# Refining a minibinder against Rad52

The target is Rad52, a DNA repair protein; the sequence used here may represent only one domain of it.

Target sequence: MNRALLEKPFEPAQIRQRKGRNGVLDYVEGHNVIHRLNESLDGAWSFEITHHEIREDEVLVLGRLSADGITKMQFGVSQVTREKGSGALVSLGDDLKAAATDALKKCATFLGVGLHLYGDRPLNGRVPAARPDANGQGAGPRPPGPTGPRPAPPAGEDGGASPNGDRATDRQLDAILRLGRAKGLGPADVEAMSLRAFNRKPGALTRSEASNLIKELSNLARRTA

Starting minibinder, 63 residues in length: NSSDDRDLAEEYVDIILDVVEDLVASGKEDGKEEAKNFFFFLARNVGEDQQERVARKYLVLFS

Predicted starting complex, target first:
Amino acid sequence: MNRALLEKPFEPAQIRQRKGRNGVLDYVEGHNVIHRLNESLDGAWSFEITHHEIREDEVLVLGRLSADGITKMQFGVSQVTREKGSGALVSLGDDLKAAATDALKKCATFLGVGLHLYGDRPLNGRVPAARPDANGQGAGPRPPGPTGPRPAPPAGEDGGASPNGDRATDRQLDAILRLGRAKGLGPADVEAMSLRAFNRKPGALTRSEASNLIKELSNLARRTA
Amino acid sequence: NSSDDRDLAEEYVDIILDVVEDLVASGKEDGKEEAKNFFFFLARNVGEDQQERVARKYLVLFS
């Protein structure tokens, strides 16, 4: 394994750009990753798709890269491409291939391929800055939505409902319901736990309280038999 | 939302993995489908250092 060659930055001509959610994203095409692996490993590697899952709008694959006694495993994800207007599938096979390429790129990143595309590591020994962009990545081209203040901490003594600005997300509430069900608790049991701990029903919990309930449900459920 | 999803996935990955193990162990088809939906969520949202652990768990559960 030639680590120095694996980690070598890609040439500017190999780096492409596309629009992402948070601005312009640098990337390389899959064939550049394959070429780098062949150069660095003398072709002594294998990549296998062990599993795949298909949903209405998304596909997922599980990729396994083996090289030099090392195994790396990563998911690859791709959107299902549909015709505008009709919603008809364009090519599910192409979407699965895109997911497979995504998995390969992620596996190769663990071997050091393309690290300079995904980190804030300095290139060429010149340090642009310690992580001043940490705020810029999280706060730069933000998704449309709230720009405003963080929700105030919950009052904590509100017996029926918390303020709306810091309410548990739908995903937290879904996790609470799924955790409860997986542990044999009905919605009434989960509600009783929530009221006992926080004086609020699950739908009225703050994000922090919902997080704590998620942890509590996990621990409780492992011990019931 | 997307940032919130990453925070949730990073903070609760261990709890979510425990839940998906229980869902699969139940043997119910609805539970297996729920577990796979959580893996879609984790695959999109956990950081690079957690991705392989989550992927290996998926392999163990659905081999």

The site centres on target strands that present hydrophobic Leu60, Leu62, Met73 and Phe75 alongside charged Glu53, Arg55 and Glu58. The starting binder covers them with its second and third helices.

All structures here are computed, and each replacement's effect is inferred from those predictions rather than measured. Every round modifies the parent, meaning the best design so far.

## Round 1: S3E and E48L

Binder Ser3, in the N-terminal loop, has no consistent partner, while Glu48 in helix 3 lies against target Phe110. With both replaced, the design ranks higher and becomes the parent.

Glu3 remains unengaged. In a shifted pose, Leu48 meets target Lys106 and Thr109 and makes a backbone hydrogen bond to Gln74, while binder Gln51 bonds to the backbone of target Phe75. Leucine plausibly suits this partly nonpolar patch better than a carboxylate, although neither replacement is tested alone.

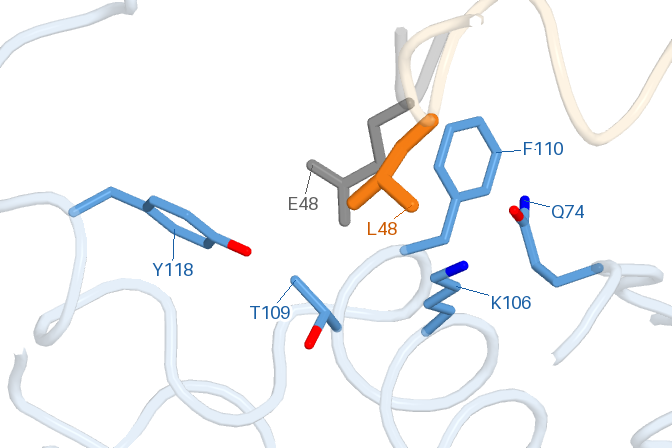
E48L, with the old side chain in gray, the new one in orange, and target residues including Gln74, Lys106, Thr109 and Phe110 in blue. Throughout, dashed lines are the polar contacts of just the one model drawn; the text follows the consensus of the predictions, so the two can differ.

## Round 2: L59F

Leu59, in binder helix 3, rests on target Leu62 and Met73. Phenylalanine improves predicted binding and is carried forward.

The ring keeps both partners and reaches target Thr50 and His51, probably covering the strands more fully. The pose also adjusts: binder Asp5, Tyr12 and Ile15 now meet Arg171, Ser211 and Lys215, respectively, in the target's helices.

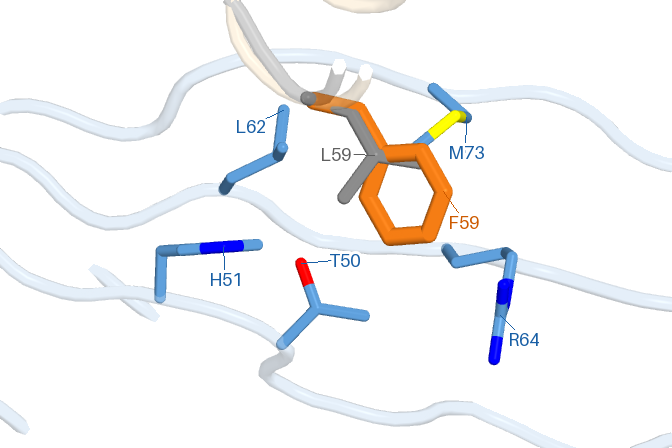
L59F among target Thr50, His51, Leu62 and Met73.

## Round 3: G31A and Q51Y

Gly31 in binder helix 2 grazes target Arg222. Gln51 in helix 3 lies against target Gln74 and Phe75, hydrogen-bonding to the Phe75 backbone and to Lys106. The pair is predicted to be strongly deleterious and is dropped.

Ala31 has no lasting contact. Tyr51 touches target Gln74 and Lys106 but makes neither hydrogen bond, and binder Leu48 loses its backbone bond. Glutamine's amide can donate and accept at once, in a geometry tyrosine probably cannot match, though Ala31 may share the blame.

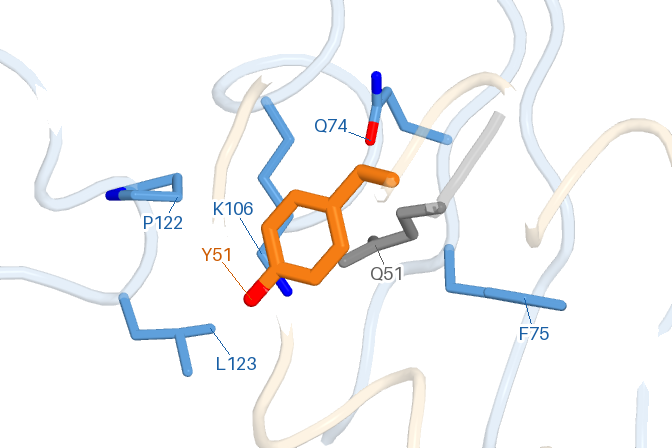
Q51Y with target Gln74, Phe75 and Lys106.

## Round 4: D5N and F59Q

Asp5, in the binder's N-terminal loop, forms a salt bridge with target Arg171, and Phe59 spans target Thr50, His51, Leu62 and Met73. The modelled interface deteriorates, so the parent stays.

As the pose moves, Asn5 hydrogen-bonds to target Lys183, and Gln59 retains only Met73. Exchanging a broad nonpolar ring for an amide is the likely cost, but the replacements are not separated.

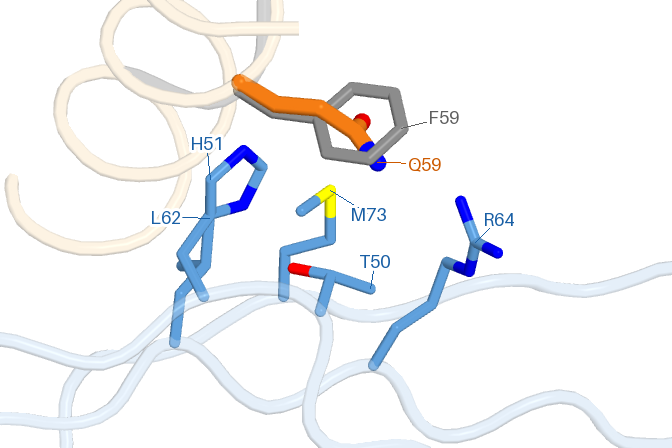
F59Q beside target Thr50, His51, Leu62 and Met73.

## Round 5: L23Y and F41E

Leu23 in binder helix 1 contacts target Ala182, whereas Phe41 in helix 2 has no regular partner. This variant ranks lower and is set aside.

Tyr23 hydrogen-bonds to target Ser211, Glu41 brushes Asn219, and binder Tyr12 and Ile15 lose some packing as the pose changes. Either the bulkier ring or the added charge could be responsible.

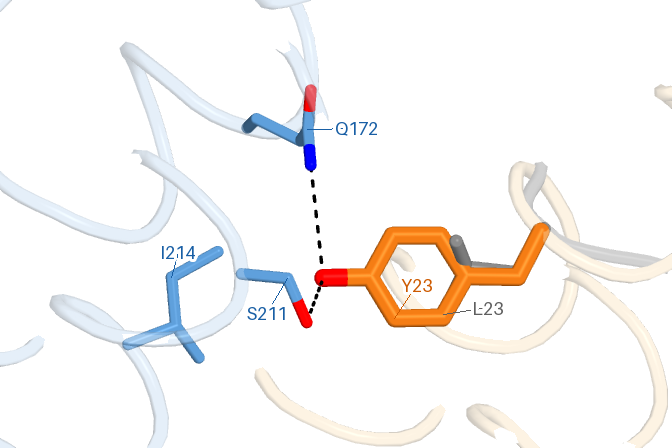
L23Y with target Gln172, Ser211 and Ile214.

## Round 6: R53Y

Binder Arg53 sits in helix 3 without engaging the target. Tyrosine is predicted to be neutral, and the parent is retained.

Tyr53 finds no partner either, which may explain the indifference, although the binder is modelled in a different pose.

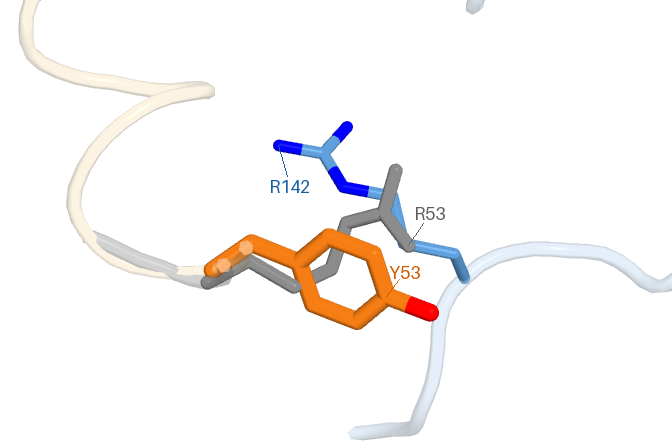
R53Y shown with target Arg142.

## Round 7: D5S

Binder Asp5, the loop residue paired with target Arg171, is now replaced alone. Predicted binding is essentially unchanged, and serine is not adopted.

Ser5 makes no stable contact. Binder Leu8 and Glu11 pick up target Arg178, while Tyr12 and Ile15 give up contacts. The Asp5 salt bridge thus seems dispensable, which points toward F59Q as the problem in round 4.

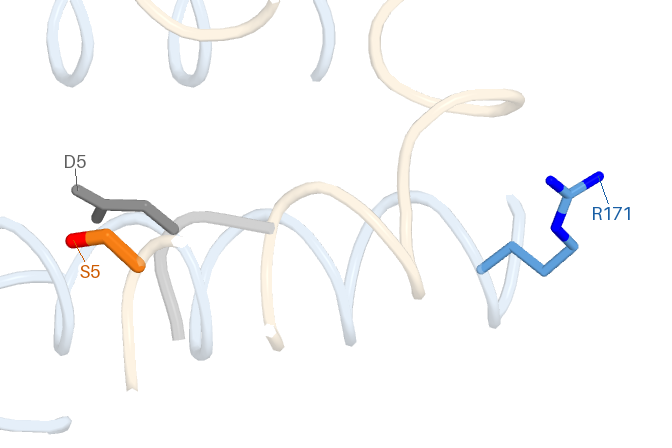
D5S and target Arg171.

## Round 8: K36E

Lys36, in binder helix 2, forms a salt bridge with target Glu53. Reversing its charge sharply reduces predicted binding, so lysine stays.

Glu36 places one carboxylate beside another. The binder also loses the salt bridge from Glu33 to target Arg55 and the hydrogen bond from Tyr58 to target Glu53. Repulsion probably unsettles the whole polar network.

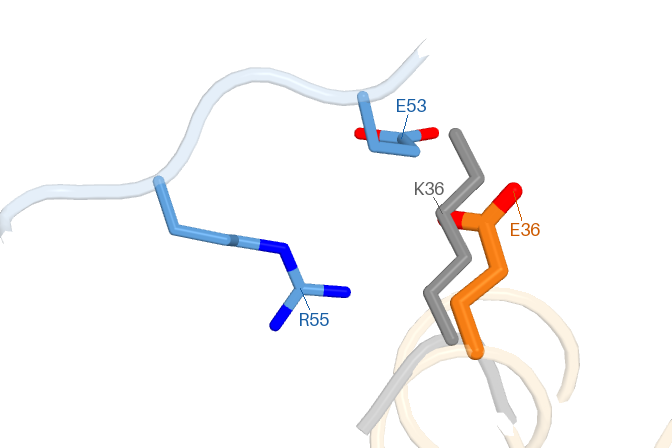
K36E with target Glu53 and Arg55.

## Round 9: S63F

The binder's C-terminal Ser63 makes only glancing contact with target His51. Phenylalanine here is predicted to be highly damaging and is rejected.

Phe63 does settle against His51, while the binder shifts and trades contacts along the target's helices. These exchanges do not readily explain so large a drop.

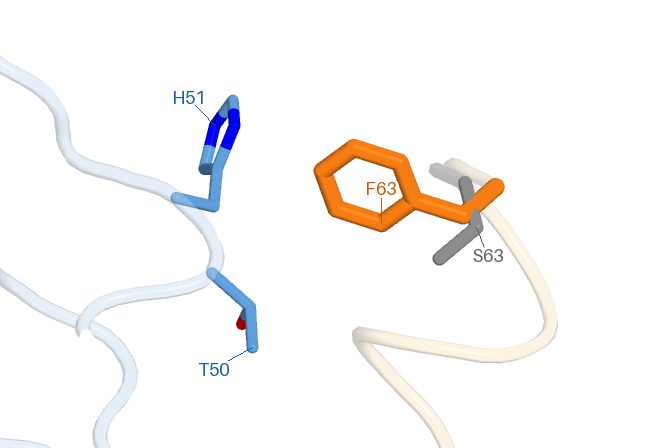
S63F alongside target Thr50 and His51.

## Round 10: R6A

Arg6, in the binder's N-terminal loop, skims target Arg121. Alanine is predicted to be tolerated, without displacing the parent.

Ala6 just reaches target Arg126. Binder Leu48 gains target Leu123, and Gln51 loses its bond to Lys106. The arginine apparently contributes little in this parent.

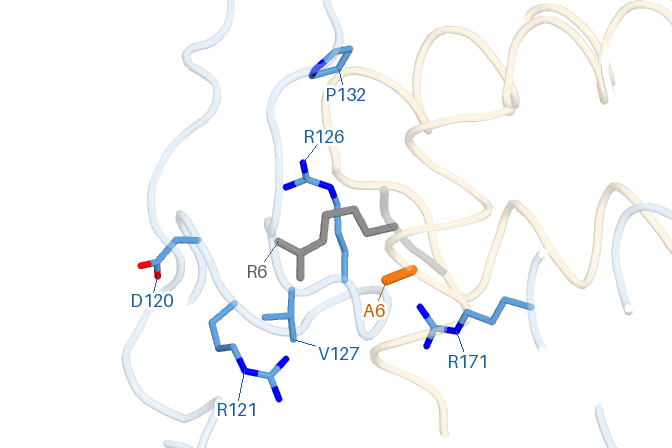
R6A with target residues including Arg121 and Arg126.

## Round 11: A55I

Ala55, in binder helix 3, nestles against target Met73, Gln74 and Phe75. The isoleucine variant ranks far lower and is discarded.

The binder can no longer be placed reliably, so new contacts cannot be read. Most likely, a branched side chain does not fit where a methyl group lets the helix lie close to the strand.

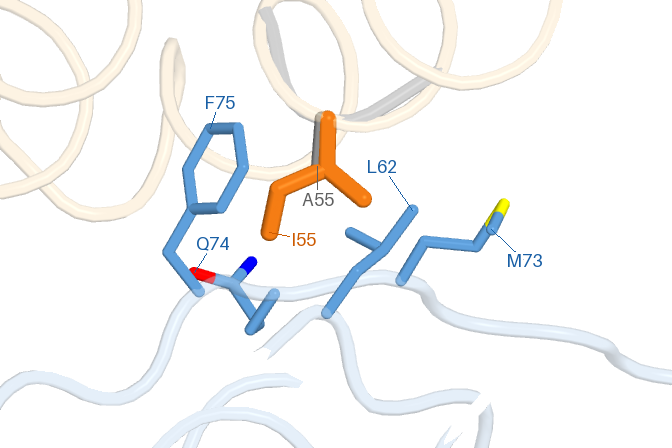
A55I overlaid on the parent's pose, with target Leu62, Met73, Gln74 and Phe75.

## Round 12: L8F and E11L

Binder loop residue Leu8 touches target Arg171 and Ala175; Glu11 in helix 1 has no persistent contact. Together the replacements are predicted to be neutral, and neither is kept.

Phe8 adds target Gln172 to those partners, while Leu11 stays free. Extra hydrophobic surface seems to offer little here.

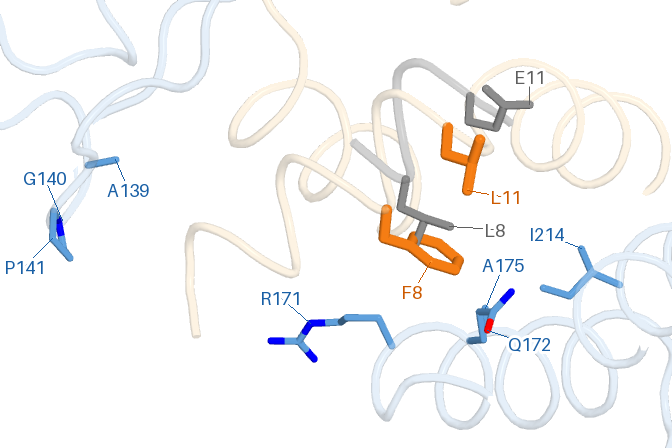
L8F and E11L with target Arg171, Gln172 and Ala175.

## Round 13: F40M

Phe40, in binder helix 2, lies across target Glu53, Arg55, Glu58, Val59 and Leu60. Methionine ranks about level with it, and the parent stands.

Met40 holds on to Arg55, Glu58 and Leu60, although some helix 1 contacts disappear as the pose moves. A flexible nonpolar chain appears to be an adequate substitute for the ring.

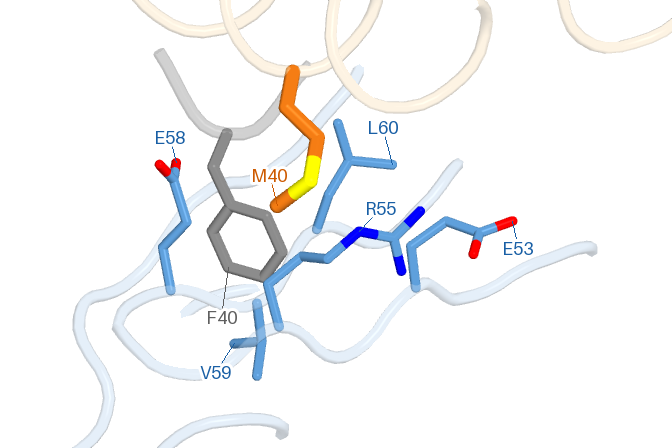
F40M with target Glu53, Arg55, Glu58, Val59 and Leu60.

## Round 14: D5E and E52Y

Binder Asp5 pairs with target Arg171. Glu52 in helix 3 contacts target Lys72 and Met73 and hydrogen-bonds to the Met73 backbone. Predicted binding is reduced, and both replacements are left behind.

Glu5 is unengaged, and Tyr52 gains target Phe110 but forfeits the backbone bond. Since round 7 tolerates losing the Asp5 salt bridge, position 52 is the likelier cause, though it is not isolated.

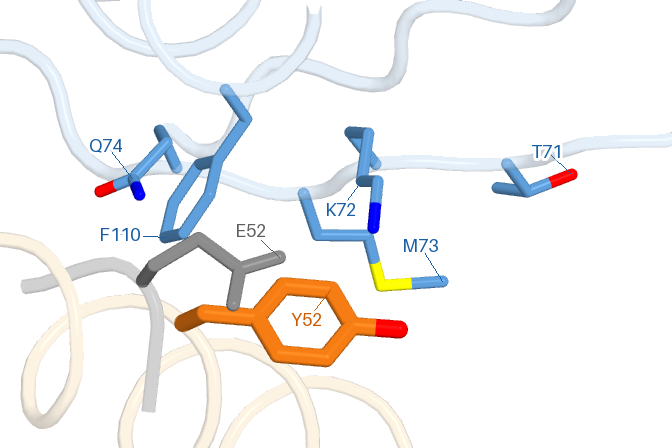
E52Y beside target Lys72, Met73 and Phe110.

## Round 15: D18N

Asp18, in binder helix 1, lightly touches target Ser218. The modelled interface fares about the same with asparagine, so aspartate remains.

Asn18 has no consistent partner, suggesting that this charge matters little in the parent's pose.

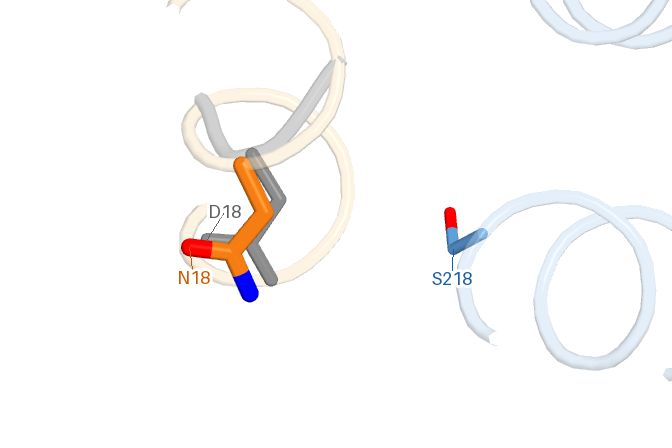
D18N and target Ser218.

## Round 16: Y12S

Tyr12, in binder helix 1, hydrogen-bonds to target Ser211 and leans on Ile214. Serine is predicted to be beneficial and is kept.

Ser12 itself only grazes target Leu179, Lys183 and Ser218. However, binder Leu8 now meets target Ser218, Ile15 moves from Lys215 and Ser218 to Ala175 and Arg178, and the Asp5 salt bridge is lost. Removing the ring may let helix 1 settle more comfortably, although similar movements accompany variants that do not rank higher.

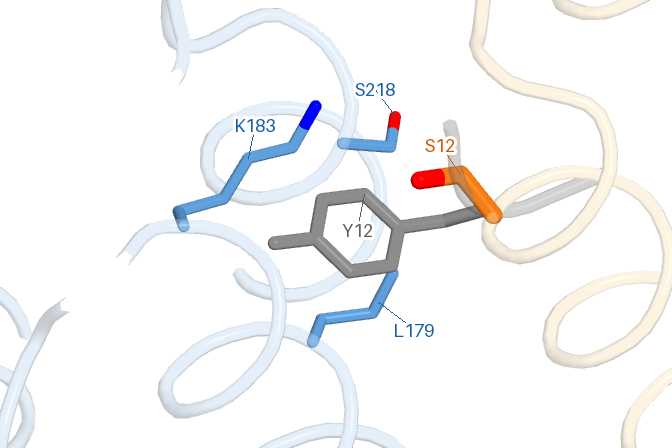
Y12S with target Leu179, Lys183 and Ser218.

## What this target wants from a binder

The best design carries S3E, Y12S, E48L and L59F. It ranks far higher than the start, and its interface is predicted with confidence.

Final sequence: NSEDDRDLAEESVDIILDVVEDLVASGKEDGKEEAKNFFFFLARNVGLDQQERVARKYFVLFS

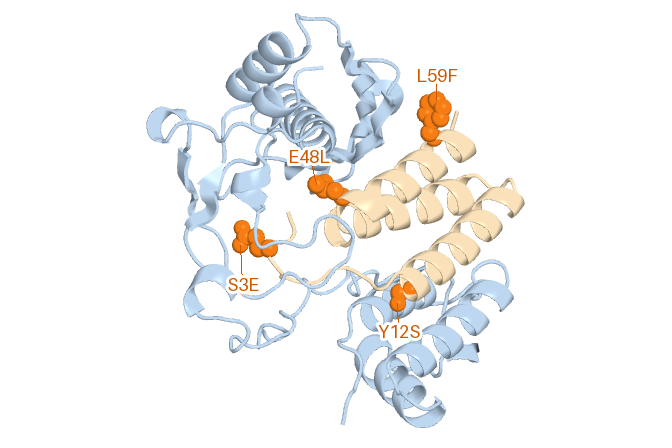
The final complex, with the target in pale blue, the binder in pale orange, and side chains that differ from the start as orange spheres.

The predictions favor close nonpolar packing on the target's strands: an aromatic ring at binder position 59, a small alanine at 55, phenylalanine or methionine at 40, and probably leucine at 48. Binder Phe39, Ala43, Val54 and Tyr58 also surround target Phe75, though none is varied.

Among polar contacts, they favor a positive charge at binder position 36, facing target Glu53. Binder Gln51 and Glu52, which hydrogen-bond to the target backbone, also appear worth preserving, on the evidence of paired replacements.

Against the target's helices, the final model uses binder Ile15, Val19 and Phe38, with small serine preferred to tyrosine at 12. Contacts in this region rearrange readily, so each deserves less trust.

The predictions argue most clearly against a negative charge at binder position 36, branched bulk at 55 and phenylalanine at 63, and more tentatively against a polar residue at 59 or tyrosine at 51 or 52.